# Covering a Strand-Rich Face: A Minibinder Against a GIN-Domain Adhesin

The surface covered here is mostly β-strand, edged by loops. Greasy side chains alternate along it with polar and charged ones, so a binder has to offer both oily contact and well-placed charge. It belongs to the auto-transporter adhesin head GIN domain-containing protein from a Gemmatimonadota bacterium, and the chain shown may be one domain of it. The binder is a 63-residue minibinder. Structures and binding outcomes alike were computed, not measured, so whether any of these designs really binds is unknown.

Target sequence: MQKQHFIALLLPALAFAPACQIFEDLTPENVFFRMEGEAGSSVQLVLSTEFVAGVNEIGVTQVQVFRSDTVVIVLPADTIISIARYRQFFLEAAPLSSDMMNVSVLVEIDGRKQVEESGNIFRISPWRYVYVFNQPLTRSVEVVL

Starting design: KELELSDEEWEFFKKLVKKFGFDPEKVYKLLNERVEEDPDAEFEVEYKEKGNFLLIDLVRKEQ

A model of the two together, with the target as the first chain:
Amino acid sequence: MQKQHFIALLLPALAFAPACQIFEDLTPENVFFRMEGEAGSSVQLVLSTEFVAGVNEIGVTQVQVFRSDTVVIVLPADTIISIARYRQFFLEAAPLSSDMMNVSVLVEIDGRKQVEESGNIFRISPWRYVYVFNQPLTRSVEVVL
Amino acid sequence: KELELSDEEWEFFKKLVKKFGFDPEKVYKLLNERVEEDPDAEFEVEYKEKGNFLLIDLVRKEQ
Repeated sequence: MQKQHFIALLLPALAFAPACQIFEDLTPENVFFRMEGEAGSSVQLVLSTEFVAGVNEIGVTQVQVFRSDTVVIVLPADTIISIARYRQFFLEAAPLSSDMMNVSVLVEIDGRKQVEESGNIFRISPWRYVYVFNQPLTRSVEVVL
Repeated sequence: KELELSDEEWEFFKKLVKKFGFDPEKVYKLLNERVEEDPDAEFEVEYKEKGNFLLIDLVRKEQ
């Protein structure tokens, strides 16, 4: 195994970089998630920063999740999700209190709107959103094993 | 209009947000942007910790 100290050389480059900070996209720190629908409805929200994602030949973003966490939320929800300095995140929302819900969803990353849409979500066809820093992805999202 | 936190609530908020590596003032600003959207409503915060995630729910108080 090669022991290399040129990682330390990258630190001096960062010290020269106040202008680079101006021109670089910031990593996401906070996700604002709003979901509205029938009050009191329960939704299962799956969250992950440990996955790989890519767009296939037909424009579908495929996500392979290595680790995730699950929480239950009650609508209406206005939630800030603090994601510690990861460059990516995955959200999946599925009805718990029924097989189908009509919802409206807003997602913002550090105040910038990413998704604003409404429609039906299904237990068997959840709502999904994936973000990867500097990687263009599509809104048609499927999870692969 | 701002989300009203007592001194104890503010110190707890800061400690918890910092534990997850985030800037408490930035998170507070984001919450207040939402509070300002509905200035007639009263809000409180609820917290969930799950894995590496902190979720901060902005919940309407019943009037």

In the starting model, the binder lays a strand, residues 53 to 58, along the target's own strand. Backbone hydrogen bonds join L54, I56 and L58 to the target's S82, I80 and D78. Between them, F53 and L55 point oily side chains at the target's L47, T79 and I81, among others, while D57 hydrogen-bonds to T79. Helix 2 lies alongside: V27 and L31 rest on I80, L30 on N30, and K26, R34 and E37 form salt bridges with the target's E29, E108 and R34. The loop residue F22 covers S82, I83 and A84, K50 lies over D69 and V71, and N52 hydrogen-bonds to Y86. This was the first reference. Each design below was compared with the reference of its moment and replaced it only if predicted to bind better.

## F22S

Seemingly, the F22S variant's affinity for the target, compared with that of the reference, is much lower. F22 sits in the loop before helix 2, where its ring covered the target's E29, S82, I83 and A84. With serine there, the model settled on no reliable placement, so no new contacts can be read. A likely reason is size: serine is small and polar, and cannot cover the area a phenylalanine does. The reference was unchanged.

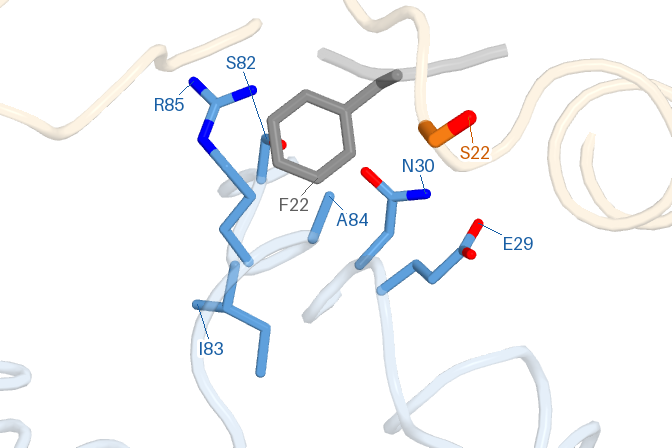
F22S, with the old side chain in gray, the new one in orange and target residues including E29, S82, I83 and A84 in blue. Throughout, dashed lines are the polar contacts of just the one model drawn; some don't hold up in repeat predictions, and the text doesn't count them.

## K50V

The short version for K50V: likely much worse binding. K50 lies on the binder's first strand, and its long side chain ran over the target's D69 and V71. The valine version gave no dependable pose. Valine could still suit V71, but it is shorter and carries no charge, so the loss may reflect a missing positive partner near the acidic D69. The reference was kept.

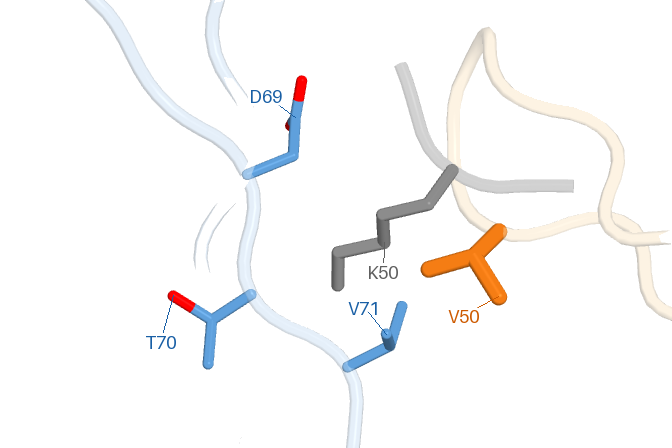
K50V laid onto the earlier design's pose, near the target's D69, T70 and V71.

## R34G

The R34G variant is predicted to bind the target much worse. On helix 2, the binder's R34 lay against the target's F32 and formed a salt bridge with E108, though it also sat close to the target's R34, a like charge. Glycine has no side chain to do any of this, and the model could not place the design with certainty. Losing the E108 partner probably cost more than relief from the like charge returned. The reference stood.

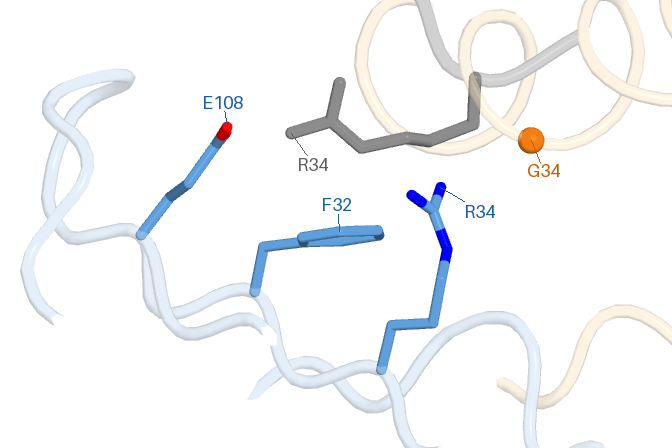
R34G on the binder, with the target's F32, R34 and E108.

## K50I/L55I

Seemingly, the K50I/L55I variant's affinity for the target, compared with that of the reference, is lower. I50, on the first strand, kept its predecessor's contacts with the target's D69 and V71. On the second strand, L55 had rested on T79 and I81, whereas I55 turned to V71 instead. Elsewhere, the binder's R60 gained a salt bridge with D78. I50 keeps the contact but not the charge, which may matter beside D69. The edits came together, so the loss cannot be assigned to either, and the reference remained.

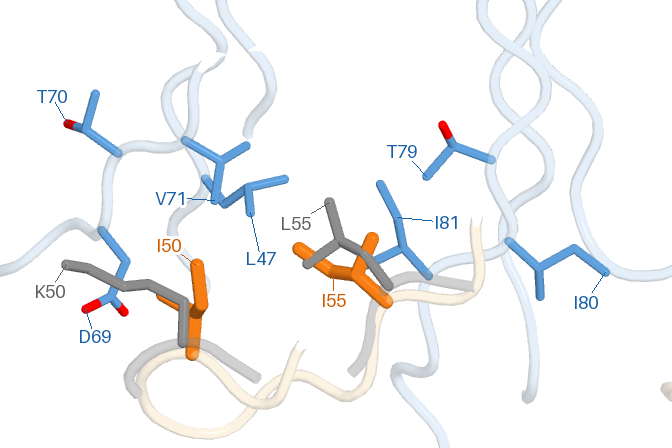
K50I and L55I, with target residues including D69, V71, T79 and I81.

## L30Q

The short version for L30Q: likely much worse binding. L30 sits on the target-facing side of helix 2, where it lay against the target's N30. The glutamine design had no pose the model could vouch for. Glutamine is similar in length but polar, and it may pay a price for being buried where leucine was at ease. The reference did not change.

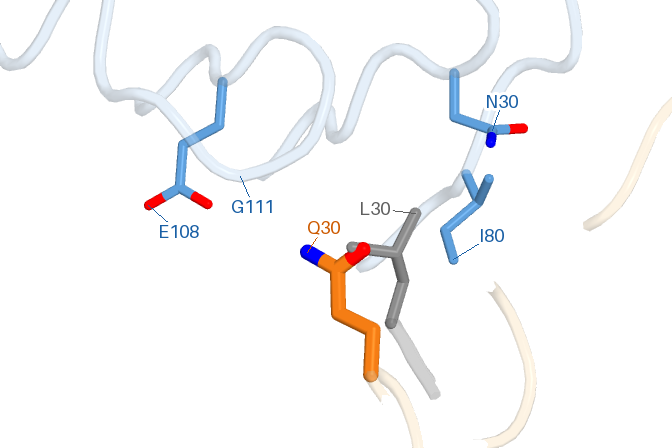
L30Q laid onto the earlier design's pose, with the target's N30, I80, E108 and G111.

## R34K

The R34K variant is predicted to bind the target better. Lysine kept both useful contacts of the binder's old arginine: it lay along the target's F32 and held the salt bridge with E108. What disappeared was the close approach to the target's R34. Lysine is still positive, so the gain plausibly comes from keeping the attraction to E108 while easing that repulsion. R34K was carried forward, and the reference now had K34.

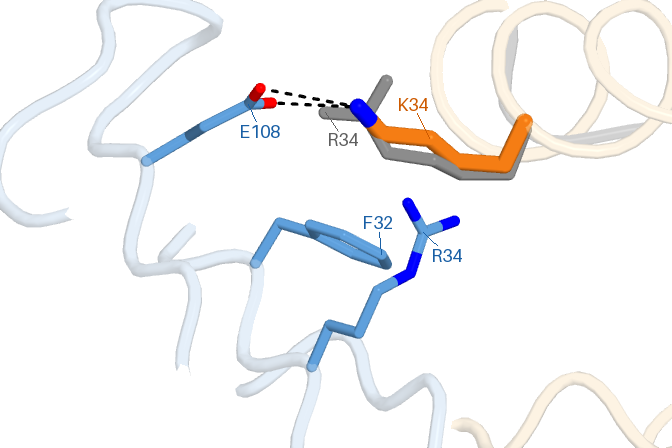
R34K on the binder, with the target's F32, R34 and E108.

## F22S/D57N

Seemingly, the F22S/D57N variant's affinity for the target, compared with that of the reference, is much lower. In the K34 reference, F22 covered the target's S82, I83 and A84 from its loop, while D57, on the second strand, hydrogen-bonded to T79. With both changed, the interface could not be modelled reliably. Asparagine can also hydrogen-bond, though without aspartate's charge; serine gives up most of phenylalanine's oily surface, which may be the heavier loss. This design alone cannot separate the two. The reference held.

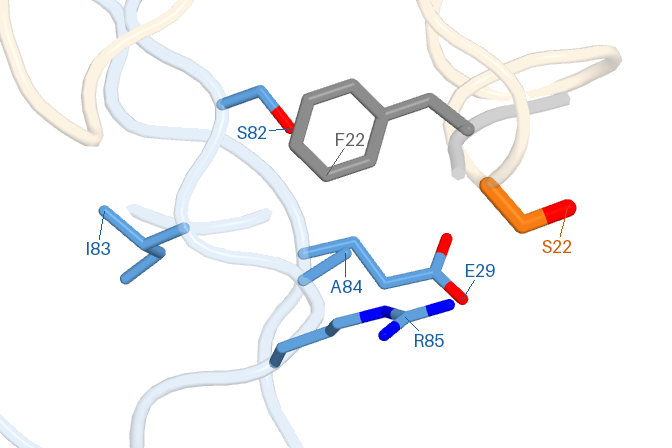
F22S from the F22S/D57N design, near the target's E29, S82, I83, A84 and R85.

## K34L/L55F

The short version for K34L/L55F: likely much worse binding. K34 on helix 2 had the target's F32 beside it and E108 as its salt-bridge partner, and L55 on the second strand touched L47, T79 and I81. The edited design gave no trustworthy pose. Leucine cannot pair with E108, and phenylalanine is bulkier than the leucine it replaced; either could hurt, and the pair leaves the shares unknown. The reference was retained.

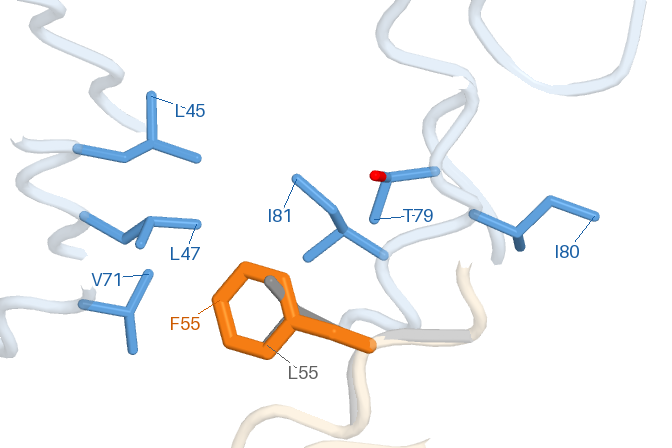
L55F from the K34L/L55F design, with target residues including L47, V71, T79 and I81.

## F22S beside K34

The F22S variant, now built on the K34 reference, is predicted to bind the target much worse. The loop ring had again been covering the target's S82, I83 and A84, and with serine the model again found no placement it could support. Changing position 34 had not made the small side chain tolerable. As before, lost oily cover is the likeliest explanation. The reference was not replaced.

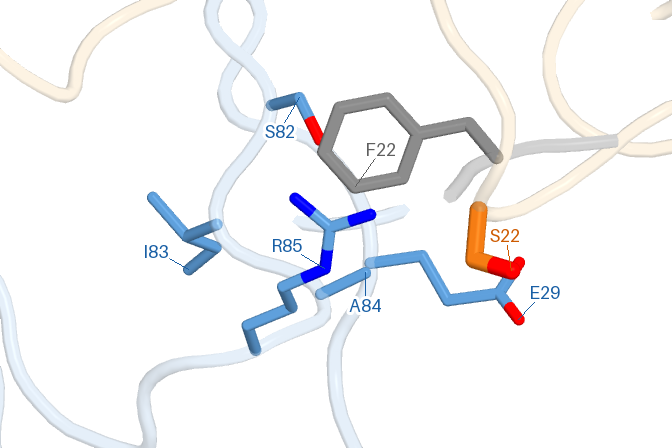
F22S on the K34 reference, with the target's E29, S82, I83, A84 and R85.

## F22S/E37Y

Seemingly, the F22S/E37Y variant's affinity for the target, compared with that of the reference, is higher. In the loop, S22 gave up F22's cover of S82, I83 and A84 but hydrogen-bonded to the target's N30 and S82. On helix 2, E37 lost its salt bridge with the target's R34, and Y37 made no lasting contact of its own.

Nearby, the backbones of K19 and F20 gained hydrogen bonds to R85 and S82, and V27 rested on I80. In exchange, L54's backbone bond to S82 was lost, along with F53's contact with I83 and L55's with L47. F22S alone had failed on this same reference, so the serine needed its partner. How Y37 helps is not visible in the contacts, and E37Y was never tried alone. Both edits were carried forward, giving a reference with S22, K34 and Y37.

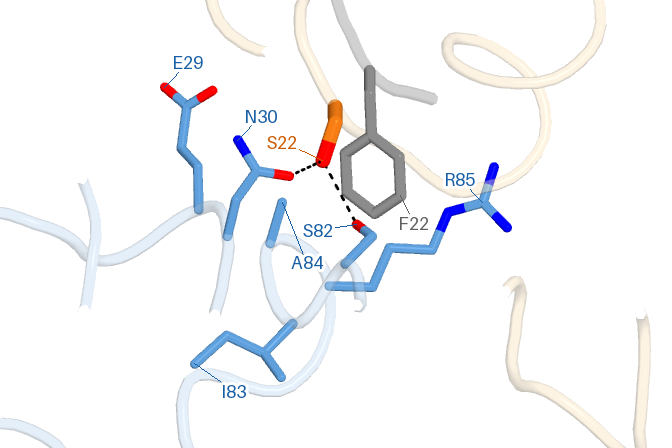
F22S from the F22S/E37Y design, with target residues including N30, S82, A84 and R85.

## L31I

The short version for L31I: likely no change. L31, on helix 2, lay against the target's I80, and isoleucine only grazed it. V27, L30 and L55 also lost contacts, with I80, N30 and I81 respectively. Against that, D23's backbone gained a hydrogen bond to E29, L54's backbone regained its bond to S82, and L58 came to rest on D78. The swap exchanges one oily side chain for another of equal size, which may be why gains and losses roughly balanced. The reference stayed in place.

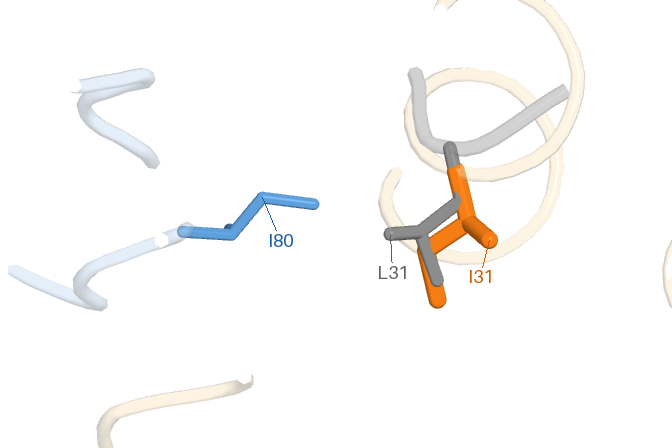
L31I, facing the target's I80.

## K18A/F20Y

The K18A/F20Y variant is predicted to bind the target much worse. Both positions lie near the end of helix 1. K18 had only brushed the target's R85, while F20 contributed a backbone hydrogen bond to S82. In the new model the binder shifted: A18 skimmed E29 and N30, and Y20 had no stable partner. S22 lost its bonds to N30 and S82, and K19 its bond to R85.

The binder's D7 gained a salt bridge with the target's R34, and W10 reached D78 and I80, evidently without making up the difference. The contacts do not show which edit moved the binder. The reference was kept as it was.

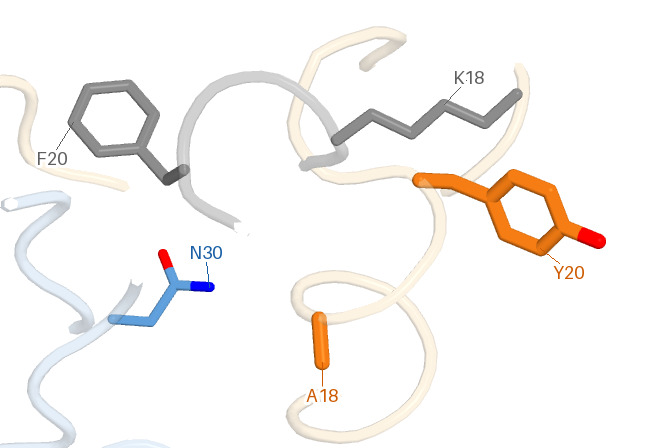
K18A and F20Y, with the old binder laid onto the new pose, near the target's N30.

## F53R

Seemingly, the F53R variant's affinity for the target, compared with that of the reference, is much lower. F53 opens the second strand, and its ring was nestled among the target's L47, S48, T49, I81 and F89. No credible pose emerged with arginine. A large charged side chain is a poor match for surroundings rich in oily groups, and no acidic partner was recorded at this spot. The reference was unaffected.

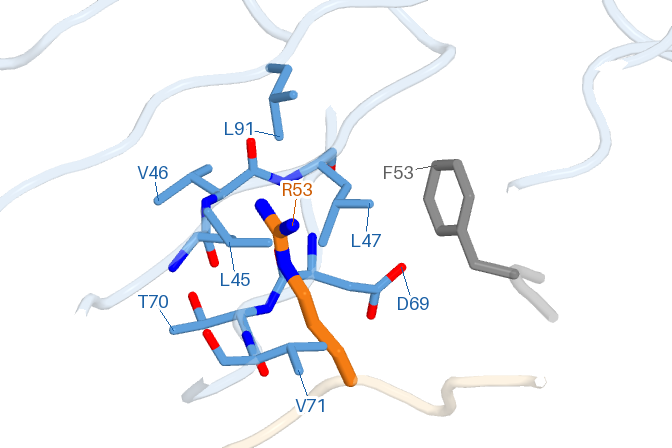
F53R laid onto the earlier design's pose, with target residues including L47, D69, V71 and L91.

## V35I

The short version for V35I: likely much worse binding. V35 is on helix 2 but had no lasting contact with the target, and neither did I35. Even so, the binder moved. W10, F13 and K14 of helix 1 came to touch the target's D78, I80 and F32, while K19, F20 and S22 lost hydrogen bonds to R85, S82 and N30. Isoleucine is slightly larger than valine, which might disturb the binder's own packing, but the contacts do not explain the result. The reference carried on.

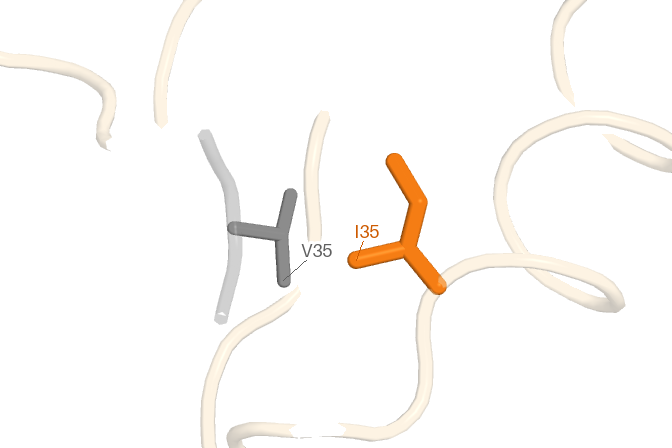
V35I, with the old binder laid onto the new pose and no target residue close enough to be drawn.

## K34R/L55M

The K34R/L55M variant is predicted to bind the target worse. On helix 2, the binder's R34 kept the contact with the target's F32 and the salt bridge with E108. On the second strand, M55 held on to I81 but exchanged T79 for V71. Y37 now touched the target's R34, K48 reached V71, and L54's backbone bonded to S82, while K26 no longer rested on E29. Since the main contacts at position 34 survived and others were gained, the contacts do not account for the loss, nor can it be split between the edits. The reference was not updated.

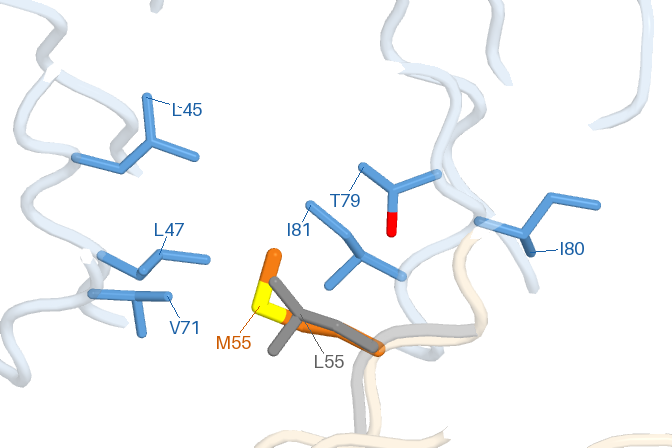
L55M from the K34R/L55M design, with target residues including L47, V71, T79 and I81.

## L55P

Seemingly, the L55P variant's affinity for the target, compared with that of the reference, is much lower. L55 sits mid-strand, its side chain on the target's T79 and I81, between neighbors whose backbones can bond to the target's strand. The model reached no firm pose with proline. Proline's ring restricts the backbone and leaves it no N–H to share, so it probably disrupts the strand as well as removing leucine's contact. The reference survived.

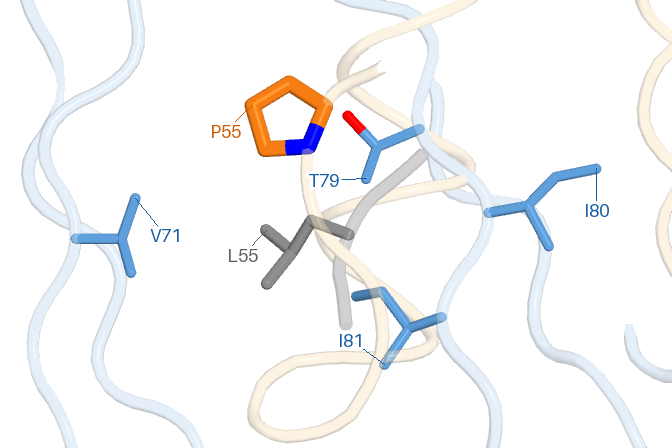
L55P laid onto the earlier design's pose, with the target's V71, T79, I80 and I81.

## S22H/L30K

The short version for S22H/L30K: likely much worse binding. In the loop, S22 had hydrogen-bonded to the target's N30 and S82; on helix 2, L30 rested on N30 and I80. The double edit left the model without a convincing pose. Histidine is far bulkier than serine, and lysine brings a charge to a place where leucine met the oily I80. Either might be at fault, though L30 had already tolerated glutamine poorly. The reference persisted.

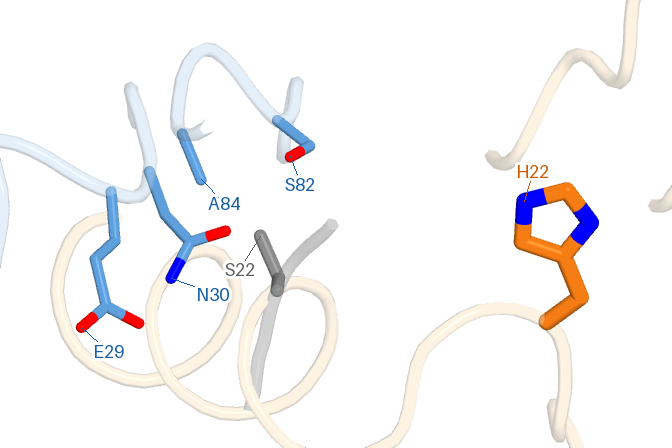
S22H from the S22H/L30K design, laid onto the earlier design's pose, with the target's E29, N30, S82 and A84.

## K34L

The K34L variant is predicted to bind the target worse. Leucine on helix 2 stayed against the target's F32 and added I80, but the salt bridge with E108 was gone. D23's backbone gained a hydrogen bond to E29, and K26 lost its contact with that same residue. The extra oily contact apparently did not repay the lost charge pair. The reference kept its lysine.

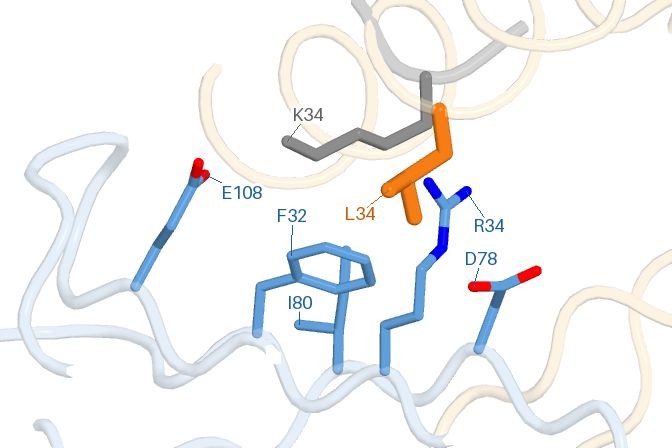
K34L, with the target's F32, R34, D78, I80 and E108.

## K34L/N52D

Seemingly, the K34L/N52D variant's affinity for the target, compared with that of the reference, is much lower. N52, in the loop before the second strand, had lain against the target's Y86. D52 kept that contact and added a hydrogen bond to Y86, but its negative charge came close to the target's E50. The binder shifted, L34 lost any steady hold, and K19 and K26 lost contacts with R85 and E29. K34L alone had been predicted to cost less, so N52D seems to deepen the loss, perhaps through repulsion from E50. The reference was left standing.

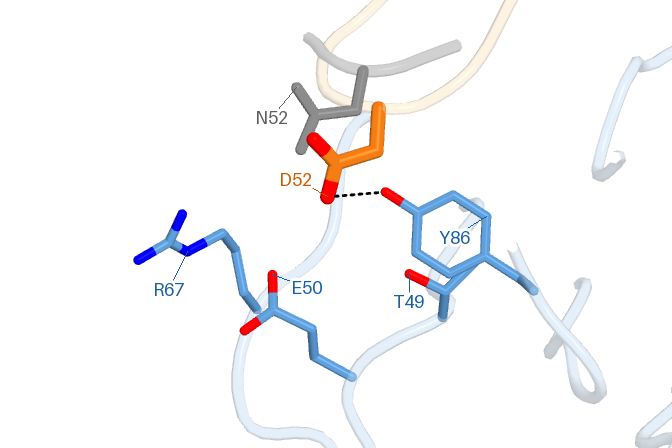
N52D from the K34L/N52D design, with the target's T49, E50, R67 and Y86.

## The best design

The best design overall was the one from F22S/E37Y, which also carries the earlier R34K. It is predicted to bind far better than the starting design, and its interface is modelled with confidence.

Final design: KELELSDEEWEFFKKLVKKFGSDPEKVYKLLNEKVEYDPDAEFEVEYKEKGNFLLIDLVRKEQ

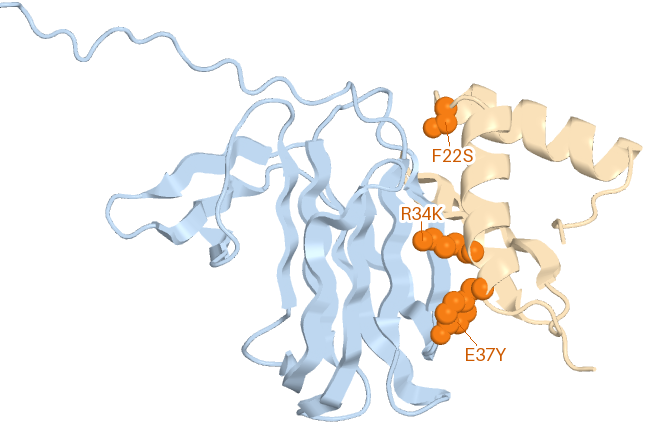
The whole final complex, with the target in pale blue, the binder in pale orange and the side chains that differ from the start as orange spheres.

## What this target wants from a binder

The predictions favor an oily second strand laid along the target's own. Position 53 wants a large aromatic among L47, I81 and F89; arginine failed there. Position 55 favors leucine on T79 and I81. Proline alone was strongly disfavored, and isoleucine, phenylalanine and methionine appeared only in losing pairs, so the case against those three is weaker.

On helix 2, position 34 wants a positive side chain that reaches E108 and lies along F32. Lysine was favored over arginine in the one direct comparison, while glycine and leucine both lost. Position 30 favors leucine near N30 and I80: glutamine failed alone, and lysine failed alongside another edit. Position 31 accepts leucine or isoleucine about equally.

On the first strand, lysine at 50 suits D69 and V71; valine failed, and isoleucine lost in a pair. In the loops, asparagine at 52 looks safer than aspartate, which comes near E50. Position 22 depends on its context: serine was favored only together with tyrosine at 37, and that tyrosine's own contribution remains unknown.

What to avoid, then, is charge among the oily side chains, negative charge beside E50, and the loss of the positive group facing E108. Residues that never touch the target deserve care too: V35I was predicted to be costly without a single direct contact.